The site on this YbjN domain-containing protein from Bacteroidota posed a mixed chemical problem: an antibody had to cover nonpolar side chains while finding partners for nearby carboxylates and exposed backbone groups. The binder was an Fv, numbered here sequentially along each chain, heavy or light. All structures were predicted, and every change in binding was computed from them rather than measured.

Target sequence: MTSIETVKQYIRHLCADIGVNADDIYNEQTGAWYFVQGSSTIEVFLTAQKNPEQEQQIFIRCMSPLCAIPRDIPKQFMLYKTALAINATYLGYKLTADESRGILCAVTERNIEGMDYTEMINLIRDLGFWAGKLDLFLKKEMLAS

Starting antibody: VH: QVQLVQSGAEVKKPGSSVKVSCKASGGTFGSREFSWVRQAPGQGLEWMGWIDPNIGTANYAQKFQGRVIITADESSNTAYMELNSLKSEDTAVYYCAKQKIKKRKGGWSVKTFGLDIWGQGTMVTVSS VL: DIVLTQTPLSLPVSLGDQASISCRSSQSLPGSNSNNSIHWYLQKPGQSPKLLIYKTSRRASGVPDRFSGSGSGTDFTLKISRVEAEDLGVYFCSQQLRDQKTTFGAGTKLELK

The predicted pose of the binder on its target:
Amino acid sequence: MTSIETVKQYIRHLCADIGVNADDIYNEQTGAWYFVQGSSTIEVFLTAQKNPEQEQQIFIRCMSPLCAIPRDIPKQFMLYKTALAINATYLGYKLTADESRGILCAVTERNIEGMDYTEMINLIRDLGFWAGKLDLFLKKEMLAS
Amino acid sequence: QVQLVQSGAEVKKPGSSVKVSCKASGGTFGSREFSWVRQAPGQGLEWMGWIDPNIGTANYAQKFQGRVIITADESSNTAYMELNSLKSEDTAVYYCAKQKIKKRKGGWSVKTFGLDIWGQGTMVTVSS
Amino acid sequence: DIVLTQTPLSLPVSLGDQASISCRSSQSLPGSNSNNSIHWYLQKPGQSPKLLIYKTSRRASGVPDRFSGSGSGTDFTLKISRVEAEDLGVYFCSQQLRDQKTTFGAGTKLELK
């Protein structure tokens, strides 16, 4: 069974394979490890929630900032409408508003139970790939409107 | 190895504006954040604000809110800091600085902490 | 919002002395471990600042091991085990938040007696 410590060991293993100390990219304030794919930052962290039976479930969550949320209300509406349409159409990630930072983020997560090392790597790498594509798409849409 | 090269020294009158440029060169394209830090003669470091040119967000220190505009041109890897309504106390050396992104094996990159890379500074003198 | 208070503001030393510089943050992060993102910089006369220590205790590339950082909660310390002439200058502590907002301490001038 995959535990929090097992996932931390997976993170250390990935970091060792790529030639970095995991502690050097970990932010204690946010509880996140910081990877970069192209120009996209990928924030990787663990979080918990309770299932309907009130049992605690641990998730790994990957988050990548995409763009600022416009202050102009019509533009903000169009961004959110576009984000909801993307969420309805595409799989493996979702667009969310991070109001505390004033940004739109691409997010993916999964339950750590049963997750192996390769699945964790793919979760991180795939988000990085899609975040790059989303960044280019959103810049084009913002310029066109 | 990334280098930050700033525009030259400027002498300005009170009430005017200054715009300092900071060009990143010789390094990994896609470094994200530019911070602006100033230092008045004989004084300490004062953070002014920050921009992420990839997502287009800028944040400013409360002290400078409303007077500072930080922008960037991703295509030229250049950040700009504009300070309006200049006063004599705005006389300072203005630095740009950024976090280094470290390339690793297998196409991975990572981000550490702290401002690793600093420009040479731009002296702005405000006098009548 | 966060205030960093450095002590002392001036630290006269002889070469070879041990030196210790304190940085106190006005706030501690709730529910986190004691490591705030406290960073240390050295600015030599006529130069741009240079990163020495990040994340409280981690040395930046090329920084000699005579520099060490420590601390928890709101209290942080930079130590130099044996001061050399190249270590003279002004030391700043700094705190960097998730949204990249940054605060600097007022600085500590390390100078010869």

At the start, heavy Trp108 in CDR-H3 lay among target Leu14, Ile18, Phe35, Ile124 and Arg125, while heavy Phe113 covered target Asp24 through Asn27. CDR-L2 faced the target's acidic Asp23, Asp24 and Glu28, and CDR-H2 met the target strand from Pro65 to Ala68. Each new design was built from the working design, the best so far, and compared with it.

The first design changed light Lys55 to Tyr in CDR-L2, and predicted affinity was far lower. Lysine had hydrogen-bonded to the backbone of target Asp23 and Tyr26 and formed a salt bridge with target Glu28. Tyrosine engaged only that glutamate, through packing and a backbone hydrogen bond. A neutral ring probably suited this acidic patch poorly, and lysine stayed.

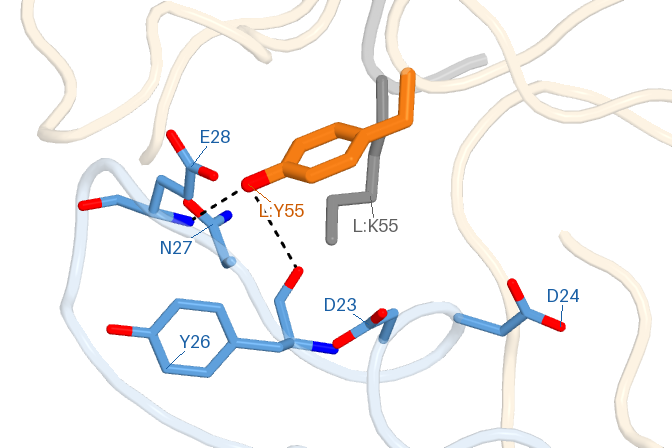
Light Lys55 to Tyr near target Asp23, Tyr26 and Glu28, with the old side chain gray, the new one orange and target residues blue. Only one of the repeated predictions is pictured each time, with dashes for its possible hydrogen bonds; the discussion ignores those that don't recur across predictions.

Heavy Phe113 to Leu gave a much poorer predicted binder and was discarded. The phenyl ring had rested against target Asp24, Ile25, Tyr26 and Asn27. The leucine variant could not be placed reliably, so the loss of a broad aromatic face was only a possible explanation.

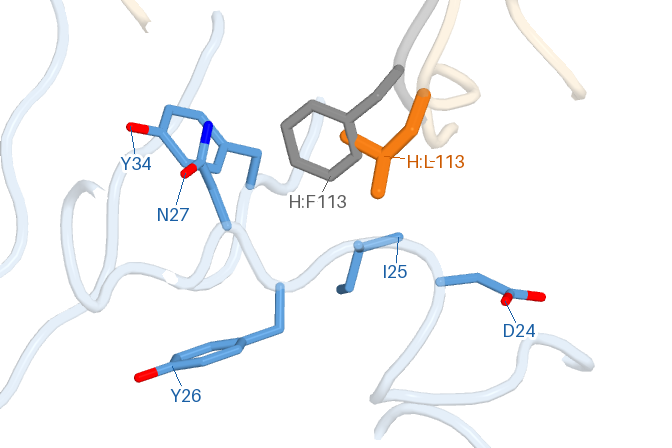
Heavy Phe113 to Leu beside target Asp24, Ile25, Tyr26 and Asn27.

Heavy Ile55 to Trp, in CDR-H2, was disfavored by the calculation. Isoleucine had lain along target Pro65, Leu66 and Cys67, with a main-chain hydrogen bond to target Ala68. Tryptophan instead touched target Cys67, Leu138 and Lys139 and hydrogen-bonded to target Asp135 and the Leu66 backbone. Its bulk seemed to disturb the original strand pairing, and isoleucine was retained.

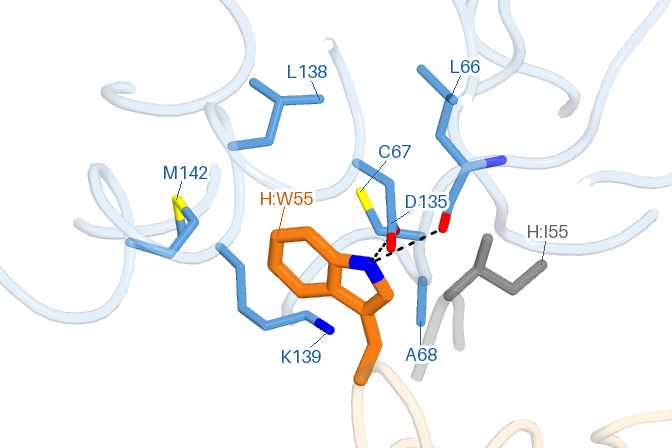
Heavy Ile55 to Trp near target Leu66, Cys67, Ala68 and Asp135, with the old binder laid onto the new pose.

Heavy Ser109 to Trp, in CDR-H3, left predicted affinity about the same. Both residues packed against target Val36 and paired with its backbone, a bond that needs no particular side chain. Light Ser37 lost its hydrogen bond to target Gln29, and the mutation was not kept.

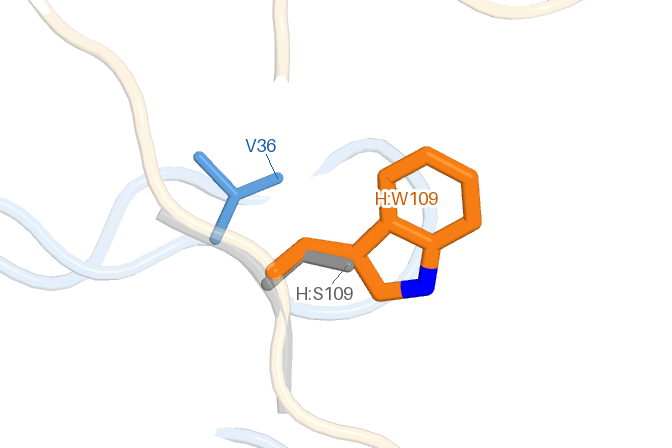
Heavy Ser109 to Trp next to target Val36.

A design combining heavy Asn54 to Gln, heavy Lys105 to Arg and light Leu97 to His roughly matched the working design in silico. In CDR-H2, glutamine turned marginal contacts into hydrogen bonds with target Ser39 and Asp135. In CDR-H3, arginine preserved the contacts with target Ile18 and added bonds to the backbone of target Ala16 and Asp17. The CDR-L3 histidine, like leucine, only grazed target Gln29. The new bonds may merely have repaid the cost of shedding water, and the starting antibody remained the working design.

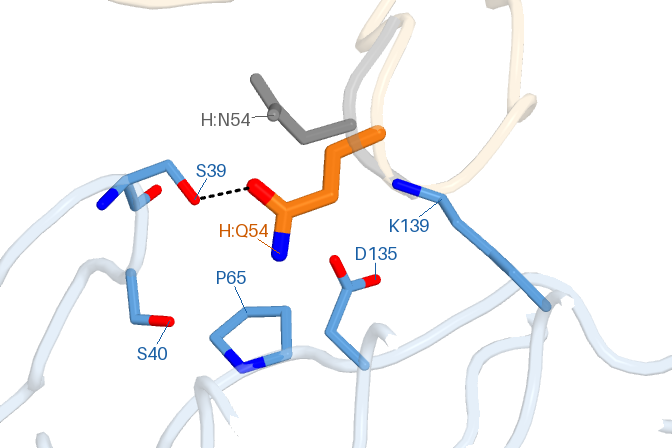
Heavy Asn54 to Gln among target Ser39, Asp135 and Lys139.

With heavy Lys111 to Pro, the antibody was predicted to bind more tightly. This CDR-H3 lysine had only skimmed the target, whereas proline settled against target Tyr34. Proline offers a compact nonpolar surface and may also have steadied the loop. Although light Lys55 lost its salt bridge to target Glu28, this became the working design.

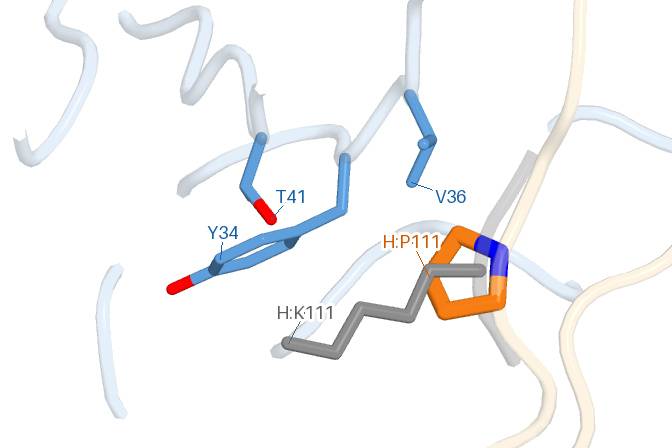
Heavy Lys111 to Pro beside target Tyr34, Val36 and Thr41.

Heavy Trp108 to Tyr, heavy Pro111 to Leu and light Ser34 to Asn together underperformed in silico. Tyrosine kept target Leu14, Ile18 and Phe35 but exchanged target Ile124 and Arg125 for Gln37. Leucine met target Val36 instead of Tyr34, and the CDR-L1 asparagine drew closer to target Glu28. Incomplete filling of the tryptophan pocket was a plausible cause, though not isolated, and all three mutations were dropped.

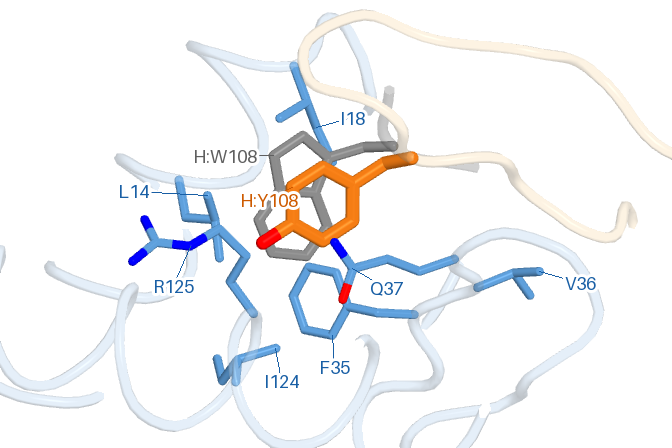
Heavy Trp108 to Tyr among target Leu14, Ile18, Phe35, Gln37 and Ile124.

Pairing heavy Asn54 to His with light Leu97 to Gly produced a better predicted binder. Asparagine had by then been hydrogen-bonding to target Lys139; histidine instead packed against target Ser39 and Asp135 and hydrogen-bonded to the latter. Glycine, like leucine, scarcely reached target Gln29. The contacts pointed toward the histidine ring, but glycine could have altered CDR-L3 flexibility. Both mutations were carried forward.

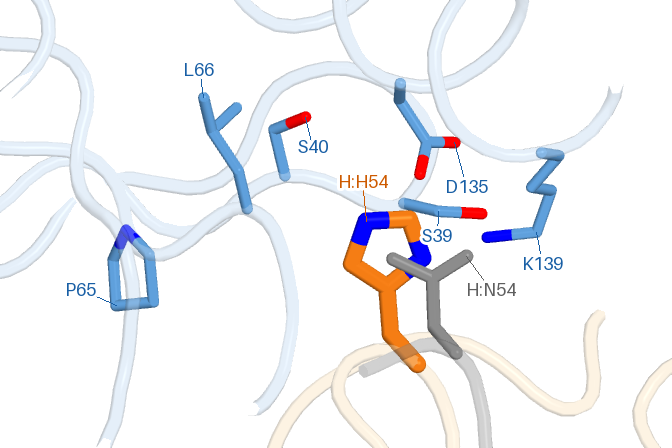
Heavy Asn54 to His near target Ser39, Asp135 and Lys139.

Heavy His54 to Gln, heavy Phe113 to Val and light Ser32 to Tyr jointly lowered predicted affinity. Glutamine still touched target Ser39 but let go of Asp135. Valine merely brushed target Asp24, where phenylalanine had covered the target's Asp24 through Asn27 and Tyr34. The CDR-L1 tyrosine gained packing with target Tyr26, apparently too little to compensate, and the working design stood.

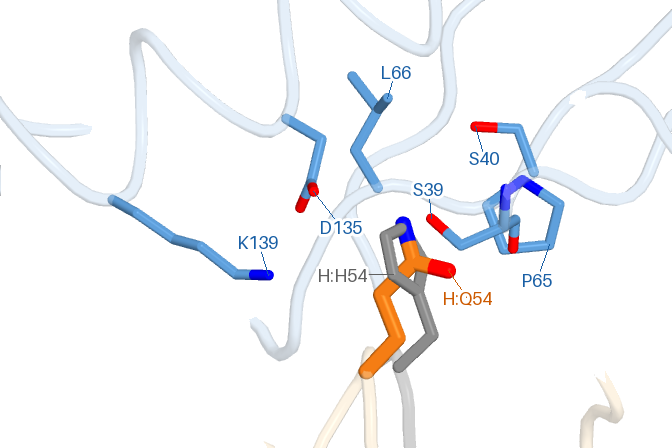
Heavy His54 to Gln alongside target Ser39, Asp135 and Lys139.

The design carrying light Lys55 to Thr was predicted to bind more weakly and was set aside. In the working design, lysine bonded to the backbone of target Asp23 and Tyr26 and had regained its salt bridge to target Glu28. Threonine hardly reached target Tyr26. Together with the tyrosine result, this suggested a need for a long, positively charged hydrogen-bond donor.

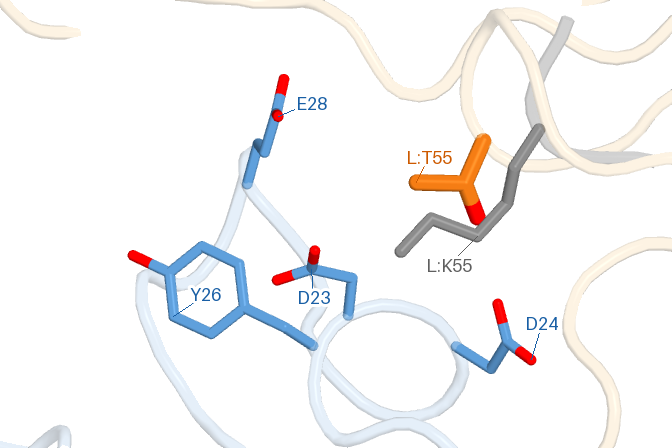
Light Lys55 to Thr near target Asp23, Asp24, Tyr26 and Glu28.

Heavy Arg32 to Tyr with light Asn36 to Tyr was strongly disfavored by the calculation. The CDR-H1 arginine had leaned on target Tyr34 and Thr41, but its replacement found no lasting contact. In CDR-L1, packing against target Glu28 dwindled to a glancing touch. Rigid rings may have fitted these spaces badly, though their separate effects were unknown. Neither was kept.

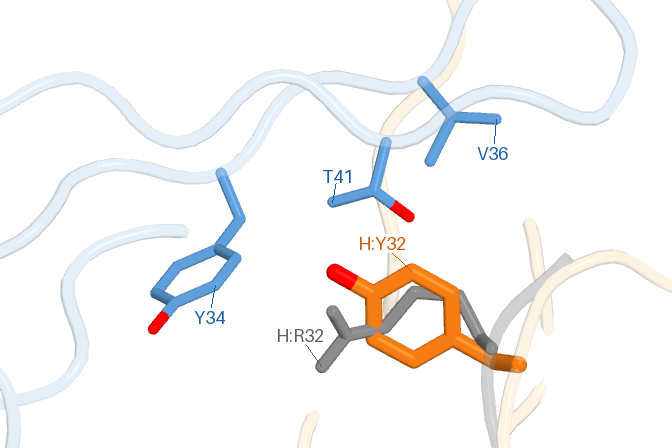
Heavy Arg32 to Tyr near target Tyr34, Val36 and Thr41.

Heavy Arg104 to Val, heavy Thr112 to Leu and light Gln96 to Glu together outperformed the working design in silico, and all were adopted. In CDR-H3, valine covered target Ile18 and Val20 as arginine had, while heavy position 112 stayed without a stable target partner. Light position 96, in CDR-L3, lost its backbone hydrogen bond to target Gln29. These contacts did not explain the gain, although an uncharged valine might sit more comfortably against nonpolar neighbors.

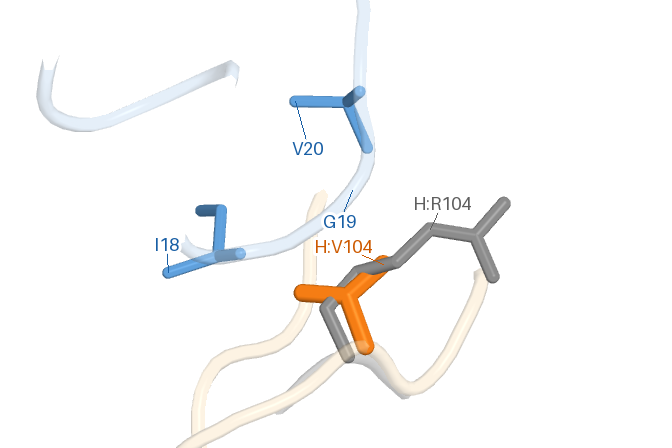
Heavy Arg104 to Val beside target Ile18, Gly19 and Val20.

After heavy Gly106 to Tyr, heavy Trp108 to Leu and light Gly31 to His, predicted affinity was far lower. Leucine lost all of tryptophan's pocket contacts and touched only target Gln37. The CDR-H3 tyrosine added packing with target Asp17 and Ile18 and a hydrogen bond to the former, while light position 31 in CDR-L1 remained at the fringe of target Glu28. The vacated pocket probably outweighed the additions, and the design was dropped.

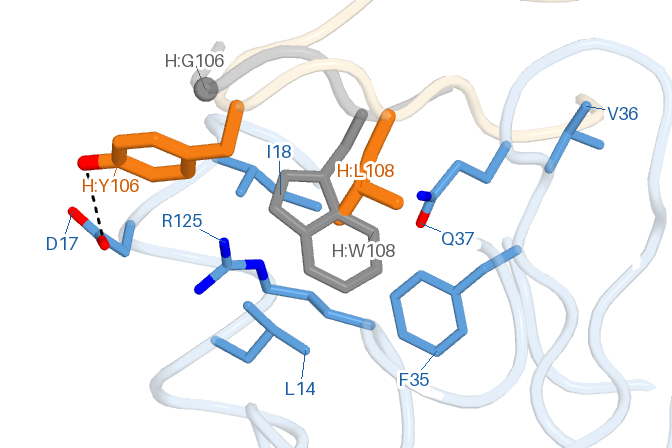
Heavy Trp108 to Leu and heavy Gly106 to Tyr among target Asp17, Ile18, Phe35 and Gln37.

Heavy Trp108 to Phe, heavy Phe113 to Pro and light Pro30 to Val made a poorer predicted binder. Phenylalanine retained most of the pocket but missed target Leu14, proline held only target Asp24, and the CDR-L1 valine gave up packing with target Gln29. Any of these losses could have contributed, and none of the mutations was kept.

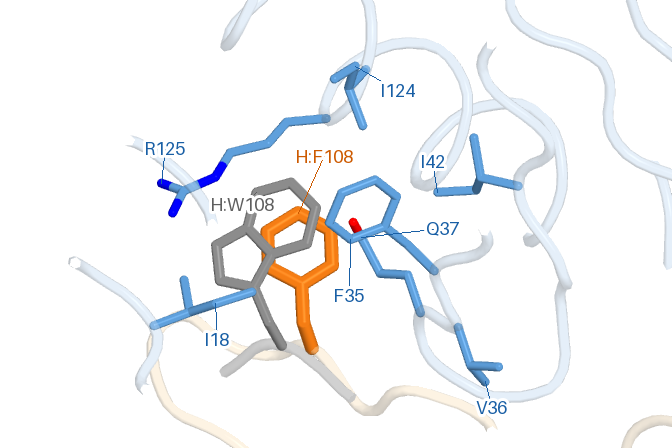
Heavy Trp108 to Phe among target Ile18, Phe35, Ile124 and Arg125.

The best design overall carried heavy Asn54 to His, Arg104 to Val, Lys111 to Pro and Thr112 to Leu, with light Gln96 to Glu and Leu97 to Gly. It was a far better predicted binder than the starting antibody, and its interface was modelled with confidence.

Its sequence: VH: QVQLVQSGAEVKKPGSSVKVSCKASGGTFGSREFSWVRQAPGQGLEWMGWIDPHIGTANYAQKFQGRVIITADESSNTAYMELNSLKSEDTAVYYCAKQKIKKVKGGWSVPLFGLDIWGQGTMVTVSS VL: DIVLTQTPLSLPVSLGDQASISCRSSQSLPGSNSNNSIHWYLQKPGQSPKLLIYKTSRRASGVPDRFSGSGSGTDFTLKISRVEAEDLGVYFCSQEGRDQKTTFGAGTKLELK

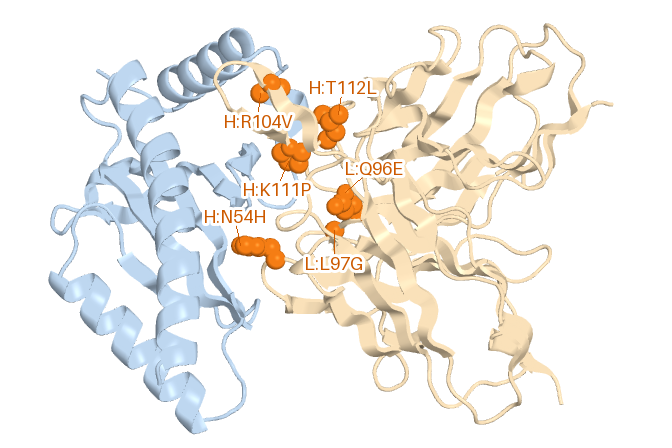
The final complex, with the target pale blue, the antibody pale orange and side chains that differ from the start as orange spheres.

The predictions favored a binder anchored by large aromatics: heavy Trp108 in the pocket around target Leu14, Ile18 and Phe35, and heavy Phe113 across target Asp24 through Asn27. Every design that shrank either fared worse, although the tryptophan was never changed alone. The acidic patch preferred light Lys55, whose bonds to the target backbone persisted even when its salt bridge did not, alongside light Arg58, which paired with target Asp23 and Asp24. Compact nonpolar residues, heavy Ile55 and Pro111, suited the target's strands. Heavy His54 facing target Asp135 and heavy Val104 against target Ile18 and Val20 were also favored, though only in combination with other mutations. The calculations argued against trimming the aromatic anchors, neutralizing light Lys55, or forcing bulky rings into positions that already packed well, even when doing so offered new hydrogen bonds.